Scientist: The target is an RNA 2',3'-cyclic phosphodiesterase from Anaerolineae: MPRLFLAIDIPEADKQKLQSLQQGLPAARWTSPDQMHITLHFLGETELAPVIEAMDSVQSPLLDLQVKGLGTFPPRKQARVLWAGIEHDNALISLYNQLGTALQPTGYAPDTRPYHPHVTLARFRVPPERNALADYTQGHSPLVCEPFRAKAVVLYESQLQPEGAVYTIRHCLLLS

The starting design is a 64-residue minibinder: DEDEEEELESYFQMFQDGLFYDDFMADNPEMMERAYEAFQAFRRSGSEEDLKAFLQAWQEFLEQ

Predicted starting complex, target first:
């Protein structure tokens, strides 16, 4: 079964701005610009056809989104992910919830915790030193990109290759 | 406490981050898949037993 996730793409201008931040943290595994996106749902290995059916059952208006802010998971120590935030948007949260509900017949169990939309910039096998992370975050704040309009939800297949993950588009749900 | 709640929230975010998953799968596919499956079991049940199993599998992965 393919490994699948639902995402919203970000503009090339945002990818370039975020790429300009991707230095200054030792041991960071920096996300390449072509892999930058806003994840909606990570499905893991699941059947393609039922996921496409679930996606096509959802209707959502176009979204007006903005990449804004920096943070980590976990937020203060032992950071494993560095991310750029997304300005709160009720329509994005509604779309996330509608998709999560529509995906339940595929065997997907939506997360019961609040959705935290973000763009992953780095992963850390070895967490950065706390002061270095704080200096990095302060030095690049405030991060504010231009607002953009999201027009589709993309279904990606992820295939792990020796040089990293390769993403293939399997379906698009158009917003309107 | 707040630190435990933030750490738990972070696991939900990290284990649903596709880039995080794929990156660490490349490091050790067998142990990362075990940690991921244990996380999914915890996510479905919410049980303390499944949380402990997940944290153990995740710690074992990190020690590689």
């Amino acid at each position: 079964m393919p490994r699948l996730f639902l995402a919203i793409d970000i503009p090339e201008a945002d990818k370039q701005k975020l790429q300009s931040l991707q230095q200054g943290l030792p041991a960071a595994r920096w996300t390449s610009p072509d892999q930058m996106h806003i994840t909606l749902h990570f499905l893991g290995e699941t059947e393609l056809a039922p996921v496409i059916e679930a996606m096509d059952s959802v209707q959502s208006p176009l979204l007006d989104l903005q990449v804004k802010g920096l943070g980590t998971f976990p937020p203060r120590k032992q950071a494993r992910v560095l991310w750029a935030g997304i300005e709160h948007d009720n329509a994005l949260i509604s779309l996330y919830n509608q998709l999560g509900t529509a995906l339940q017949p595929t065997g997907y169990a939506p997360d019961t915790r609040p959705y935290h939309p973000h763009v992953t910039l780095a992963r850390f096998r070895v967490p950065p030193e706390r002061n270095a992370l704080a200096d990095y975050t302060q030095g690049h704040s405030p991060l504010v990109c231009e607002p953009f309009r999201a027009k589709a939800v993309v279904l990606y297949e992820s295939q792990l290759q020796p040089e990293g993950a390769v993403y293939t588009i399997r379906h698009c749900l158009l917003l309107s | 406490d707040e630190d435990e709640e933030e750490e738990l929230e972070s696991y939900f975010q990290m284990f649903q981050d596709g880039l995080f998953y794929d990156d660490f799968m490349a490091d050790n596919p067998e142990m990362m898949e075990r940690a991921y499956e244990a996380f999914q079991a915890f996510r479905r049940s919410g049980s303390e037993e499944d949380l402990k199993a997940f944290l153990q599998a995740w710690q074992e992965f990190l020690e590689q």

How does it sit?

Colleague: Mainly on its first two helices. Helix 1 lies along the target's Phe73 to Arg76 and Asp111 to His116. Helix 2 rests hydrophobic side chains on the target's Thr31, Phe42 and Val81, and pairs acids with the target's Arg3, Arg29, Arg123 and Arg125. Helices 3 and 4 add a few contacts. All structures and outcomes here are computed, not measured, so real binding may differ.

Scientist: Should E9T and F61Y go into the affinity-maturation round?

Colleague: Yes, they are predicted to boost binding. In helix 1, Thr9 replaces a salt bridge to target Arg113 with a hydrogen bond. In helix 4, Tyr61 still touches target Arg125 but loses a backbone hydrogen bond. These contacts don't obviously explain the gain. Both changes carry forward into the best design so far, the basis for each comparison.

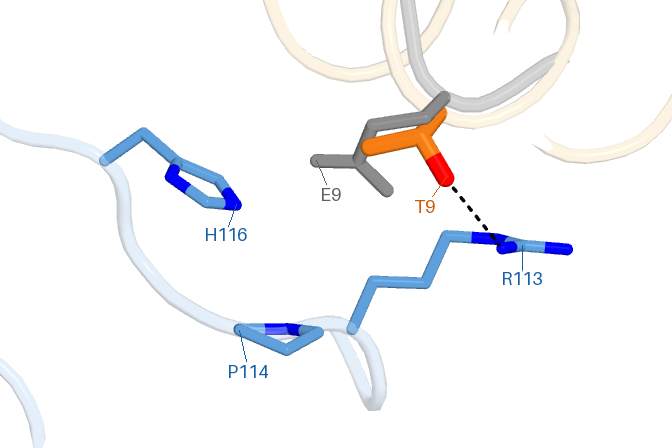
E9T beside target Arg113, Pro114 and His116, with the old side chain gray, the new one orange and target residues blue. Each close-up shows one of several predicted models, with close polar atoms joined by dashes; the discussion ignores those that don't recur across predictions.

Scientist: Explain what D3E, M25L and Y61F do to binding.

Colleague: They severely impair predicted binding. The longer acid at binder position 3 switches its salt bridge from target Arg76 to Lys77. Leu25 touches target Leu160 as methionine does, and Phe61 restores the backbone hydrogen bond. Nothing there clearly accounts for so large a drop.

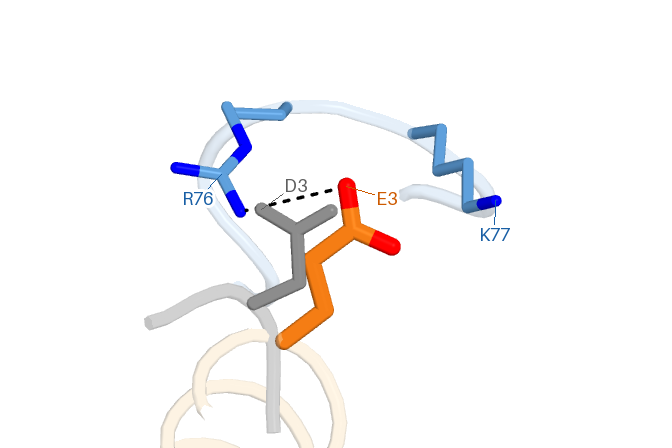
D3E with target Arg76 and Lys77.

Scientist: Good or bad for binding: Q13Y with Y61F?

Colleague: Neither, by prediction, so we keep neither. In helix 1, Tyr13 does what glutamine does, lying against target Phe73 and His116 and hydrogen-bonding to the target's Pro114 backbone. Phe61 again regains its bond to target Arg125.

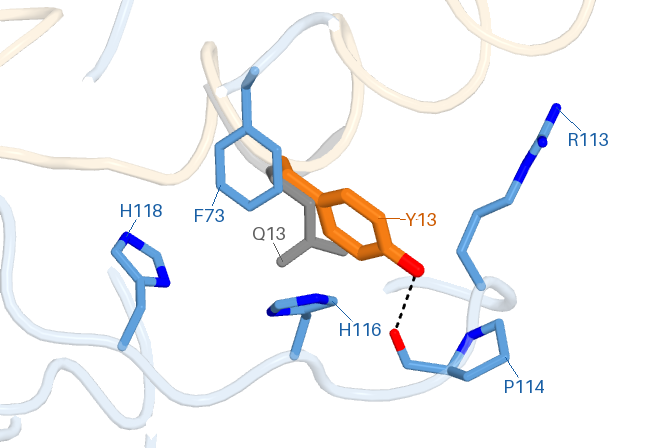
Q13Y with target Phe73, Pro114 and His116.

Scientist: Should Q13Y, M14I and D22E go forward?

Colleague: No, they are expected to undermine binding badly. Tyr13 keeps its partners, while the branched Ile14 trades target Pro74 for Val81. In helix 2, Glu22 still bonds to target Arg3 and Ser158 but leaves Ala165. Since Tyr13 appears in a neutral design, I suspect the altered shapes at 14 or 22.

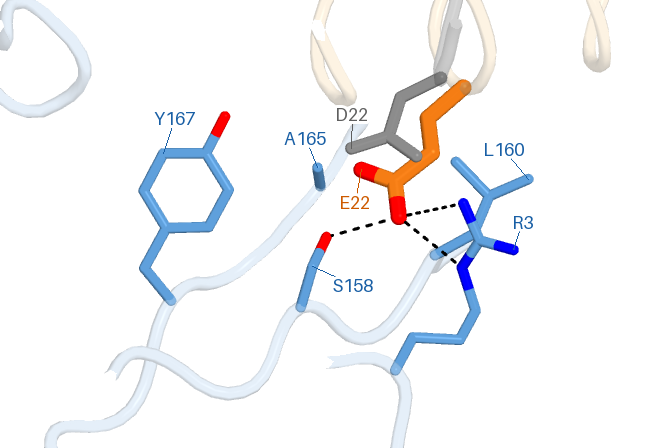
D22E with target Arg3, Ser158 and Ala165.

Scientist: What do F42Y and Y61F do?

Colleague: They impair modelled binding. The binder's Phe42, in helix 3, has no stable contact, and tyrosine there only grazes target Arg113. Phe61 recovers its backbone bond to target Arg125, so the contacts leave the decline unexplained.

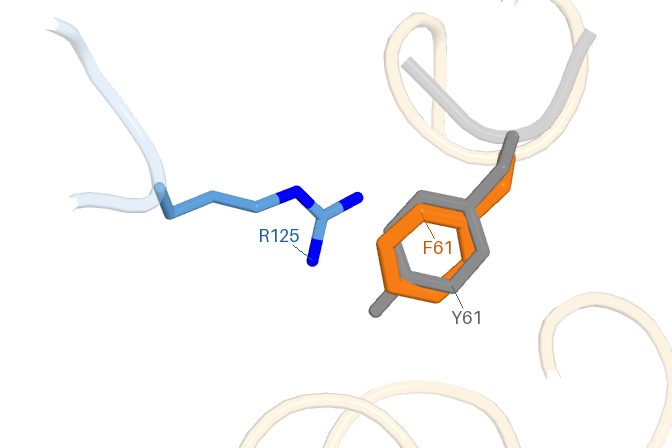
Y61F with target Arg125.

Scientist: Good or bad: Q13Y with D27E?

Colleague: Very bad, in the prediction. Tyr13 holds glutamine's contacts, but the acid at 27 in helix 2, now one carbon longer, abandons target Arg29 for Arg125. The binder's Met14, Asp17 and Phe20 each lose a contact too. Perhaps aspartate's shorter reach seats this helix better.

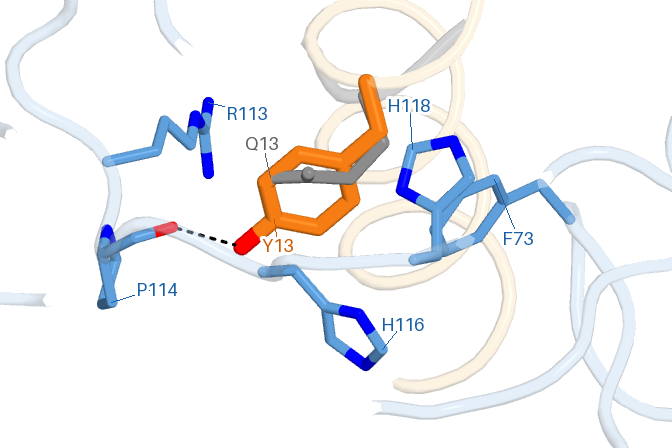
Q13Y with target Phe73, Pro114 and His116.

Scientist: Do Q13Y, F42Y and R43L belong in the maturation round?

Colleague: Yes, predicted binding improves, and all three carry forward. Tyr13 keeps the same partners, and the binder's Tyr42 skims target Arg113. Binder position 43 gives up arginine's hydrogen bond to the target's Ala109 backbone, and leucine settles against target Asp111. Removing a positive charge near target Arg113 might help, but R43L isn't tested alone.

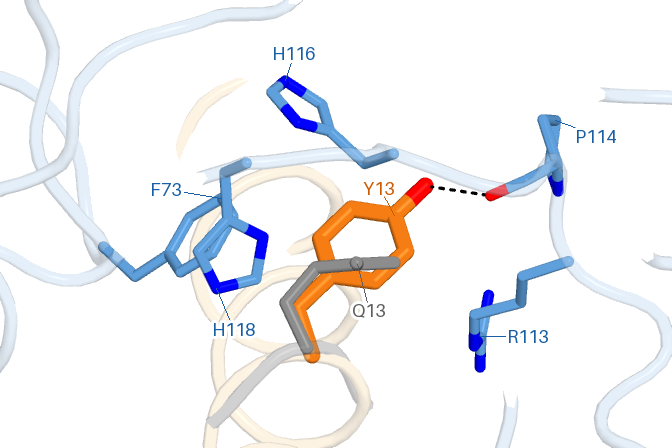
Q13Y with target Phe73, Arg113, Pro114 and His116.

Scientist: Explain the effect of E6Y, Y21V and Q40K.

Colleague: They sharply weaken computed binding. Tyr6 still touches target Pro75 but cannot make glutamate's salt bridge to target Arg76. Val21 keeps target Phe42 yet loses target Arg3, which the larger tyrosine reaches. Lys40 drops a faint contact with target Leu43. The lost bridge and lost ring are both plausible causes.

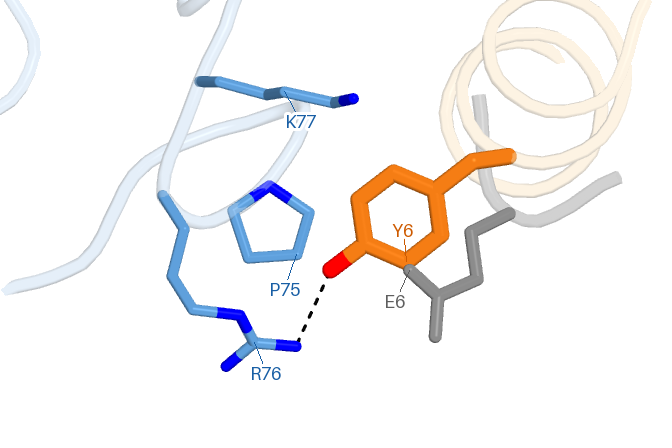
E6Y with target Pro75, Arg76 and Lys77, the old binder overlaid on the new pose.

Scientist: Good or bad: F24H and A26S, both in helix 2?

Colleague: Bad, the predictions say. Phe24 brushes target Arg80, Phe124 and Arg125, whereas the more polar histidine holds no lasting contact. Ser26, like alanine, just grazes target Leu160. Phe20 also loses target Arg80, so this patch may prefer a hydrophobic ring at 24.

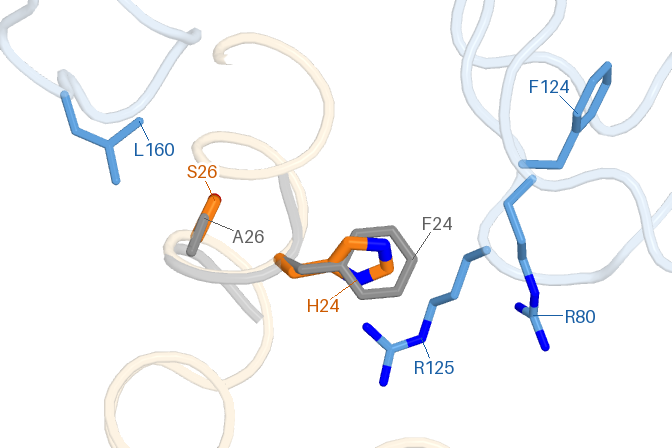
F24H and A26S with target Arg80, Phe124, Arg125 and Leu160.

Scientist: Should we take D17G, Y36F and L43Y forward?

Colleague: No, predicted binding falls so far that the binder has no reliable placement, and the new contacts can't be read. Glycine removes the loop carboxylate that hydrogen-bonds to target His118 and Thr120. The other changes alter helix 3 side chains resting on target Phe42 and Asp111. Any of them could contribute.

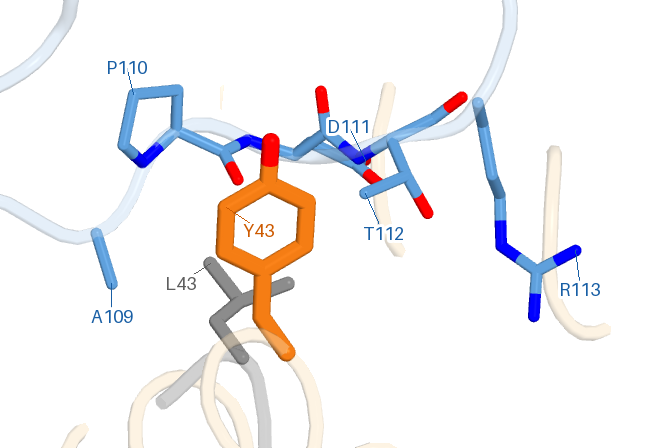
L43Y near target Ala109, Asp111 and Arg113, the variant overlaid on the earlier design's pose.

Scientist: What do E5R, L8E and Y36R do to binding?

Colleague: They are predicted to impair it greatly. Arg5 reverses a charge and forfeits the salt bridge to target Arg113, while Glu8 loses leucine's light touch on that residue. Arg36 no longer rests on target Phe42. An acid and an aromatic ring seem better matched to those two partners.

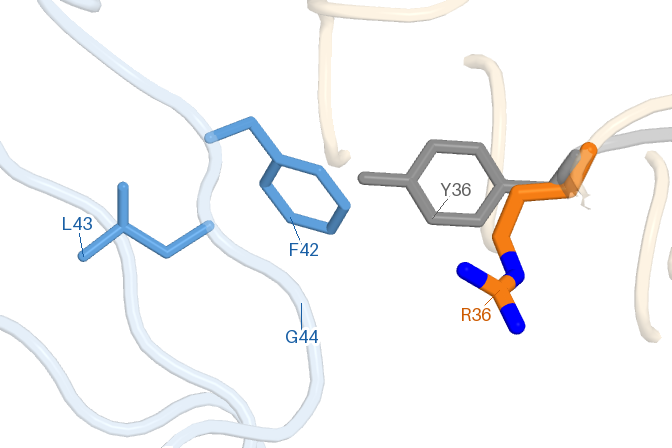
Y36R with target Phe42, Leu43 and Gly44.

Scientist: Good or bad: F12V, L19V and A26R?

Colleague: Good, by prediction, and all three carry forward. Val12 keeps target Arg113, which Tyr13 now touches too. Val19 retains target Thr31, Thr120 and Arg123 but releases Gln35. Arg26 lies more fully against target Leu160, despite nearing the like-charged target Arg29. The smaller valines may let the helices settle better, though the credit can't be divided.

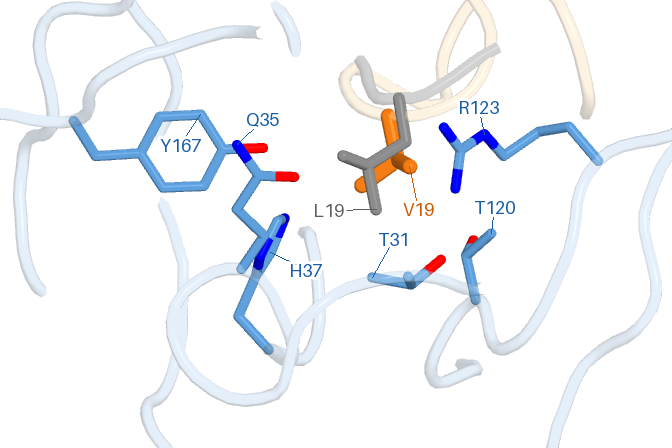
L19V with target Thr31, Gln35, Thr120 and Arg123.

Scientist: Should V12L and R44G go into the maturation round?

Colleague: No, they are expected to undermine binding. Leu12 touches target Arg113 just as valine does. Gly44 loses most of arginine's contact with target Ala109, and Phe24 slips off target Arg125. Glycine may also loosen helix 3.

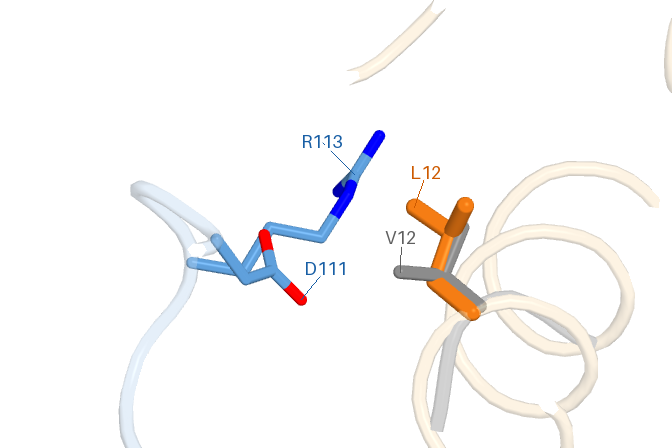
V12L with target Asp111 and Arg113.

Scientist: Explain what Q16G and Y61F do.

Colleague: They greatly impair modelled binding. Gln16, in helix 1, lies against target Asp111 and hydrogen-bonds to it; glycine does neither, only brushing target Thr39 and Phe42. Phe61 regains its bond to target Arg125. Because Y61F also appears in a neutral design, losing the glutamine is the likelier cause.

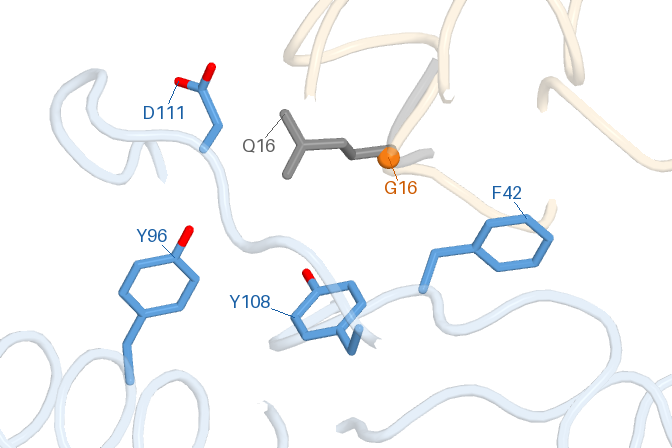
Q16G with target Phe42, Tyr108 and Asp111.

Scientist: Good or bad: M14W, R26Y and R44F?

Colleague: Very bad in the model, and the binder shifts position. Trp14 leaves target Phe73 and reaches Val81, Arg123 and Phe124. Tyr26 moves from target Leu160 to Arg29, and Phe44 from target Ala109 to Thr46, Gly107 and Tyr108. The bulky rings find new partners, but apparently by displacing the binder: Tyr13 loses its packing on target Arg113 and Pro114.

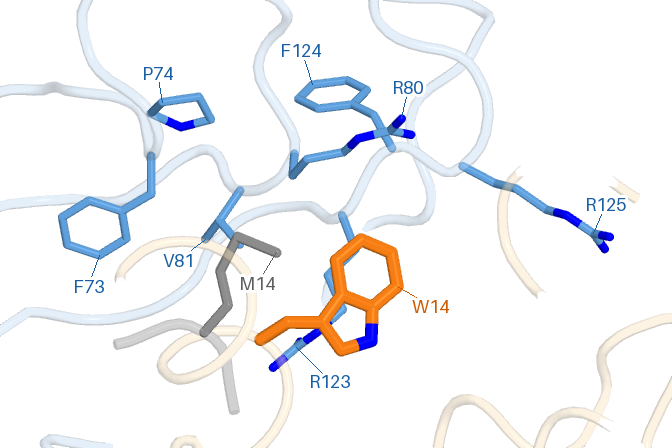
M14W with target Phe73, Arg80, Val81, Arg123 and Phe124.

Scientist: Should T9E, V19L and Y42F go forward?

Colleague: No, these reversions lower predicted binding. Glu9 only skims target Arg113, and the binder's Phe42 stays against it without a hydroxyl, so both hydrogen bonds to that arginine vanish. Leu19 adds target Gln35 and His37, but its wider contact evidently doesn't rescue the design.

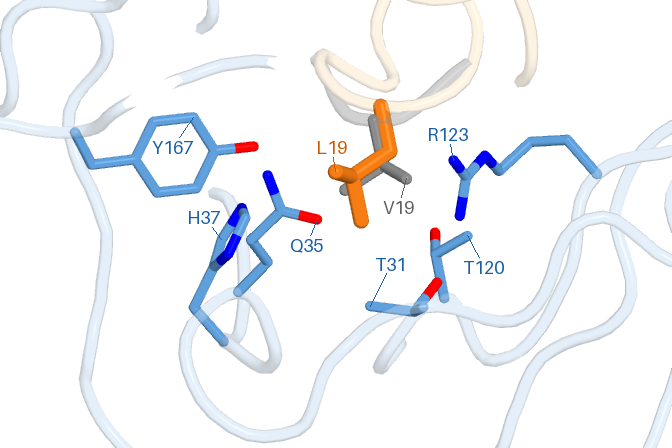
V19L with target Thr31, Gln35, His37 and Thr120.

Scientist: What do N28Y and Y36F do?

Colleague: They sharply reduce computed binding. In the loop after helix 2, Tyr28 gains a hydrogen bond to target Arg125, which asparagine lacks, but Phe24 loses that arginine. Phe36 comes away from target Phe42, and the binder's Tyr42 loses its bond to target Arg113. Tyr36's hydroxyl may help position helix 3, though Tyr28 could be responsible instead.

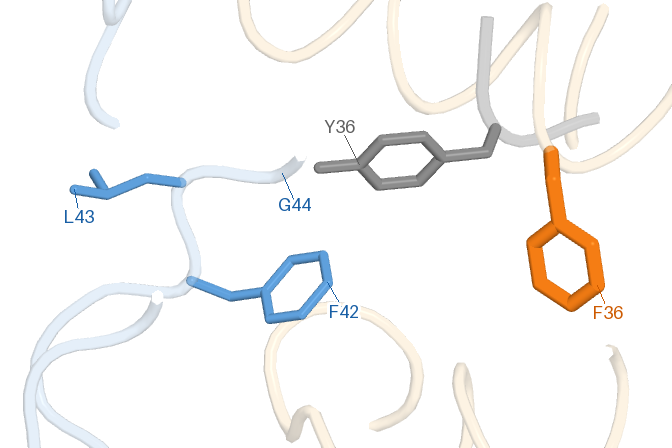
Y36F with target Phe42, Leu43 and Gly44.

Scientist: Good or bad: F20Y with Y61F?

Colleague: Very bad, by prediction. Tyr20 keeps target Val81 and adds Arg123, and Phe61 recovers its backbone bond. However, Gln16 loses its hydrogen bond to target Asp111, and Tyr11 and Tyr13 lose packing on target Pro74 and Pro114, respectively. A hydroxyl beside the hydrophobic target Val81 may nudge the binder out of place.

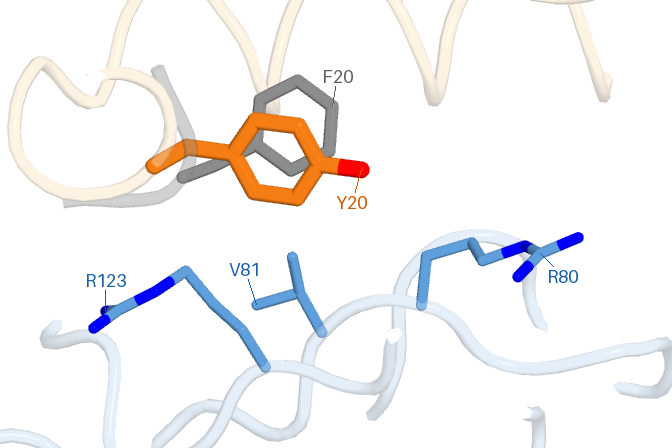
F20Y with target Arg80, Val81 and Arg123.

Scientist: Which design is best overall?

Colleague: The one combining E9T, F12V, Q13Y, L19V, A26R, F42Y, R43L and F61Y. It is predicted to bind far better than the starting design, with a confidently modelled interface.

Its sequence is: DEDEEEELTSYVYMFQDGVFYDDFMRDNPEMMERAYEAFQAYLRSGSEEDLKAFLQAWQEYLEQ

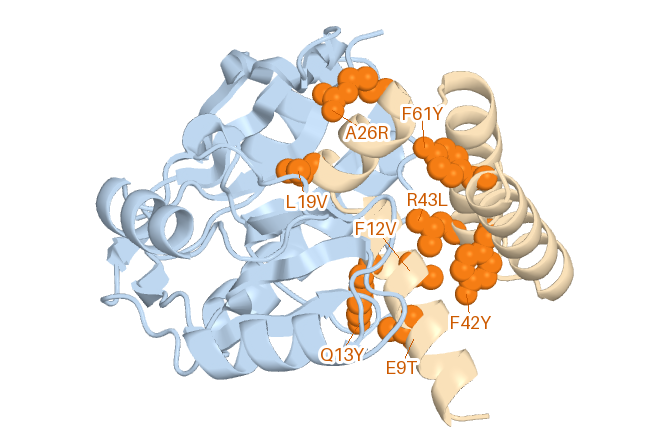
The final complex, with the target pale blue, the binder pale orange and side chains that differ from the start as orange spheres.

Scientist: So what does this target want from a binder?

Colleague: The predictions favor acids facing its arginines: Glu5 for target Arg113, Glu6 for target Arg76, Asp22 for target Arg3, and Asp23 and Asp27 for target Arg29, Arg123 and Arg125. They also favor well-placed hydrogen bonds, from the binder's Thr9 and Tyr42 to target Arg113, Gln16 to target Asp111, and Asp17 to target His118 and Thr120.

For packing, they favor small valines at 12 and 19, Tyr13 and flexible Met14 against target Phe73, Phe20 on target Val81, Phe24 on target Arg125, and Tyr21 and Tyr36 on target Phe42. The binder's Leu43 rests on target Asp111, and tyrosine is preferred at 61 despite its slight contact.

They disfavor designs that lengthen the aspartates, remove the acids, put glycine at the interface, replace Tyr36 or add bulk at 14 and 20. Every change comes in a group, so these preferences are inferences, and an extra contact is not enough to predict tighter binding.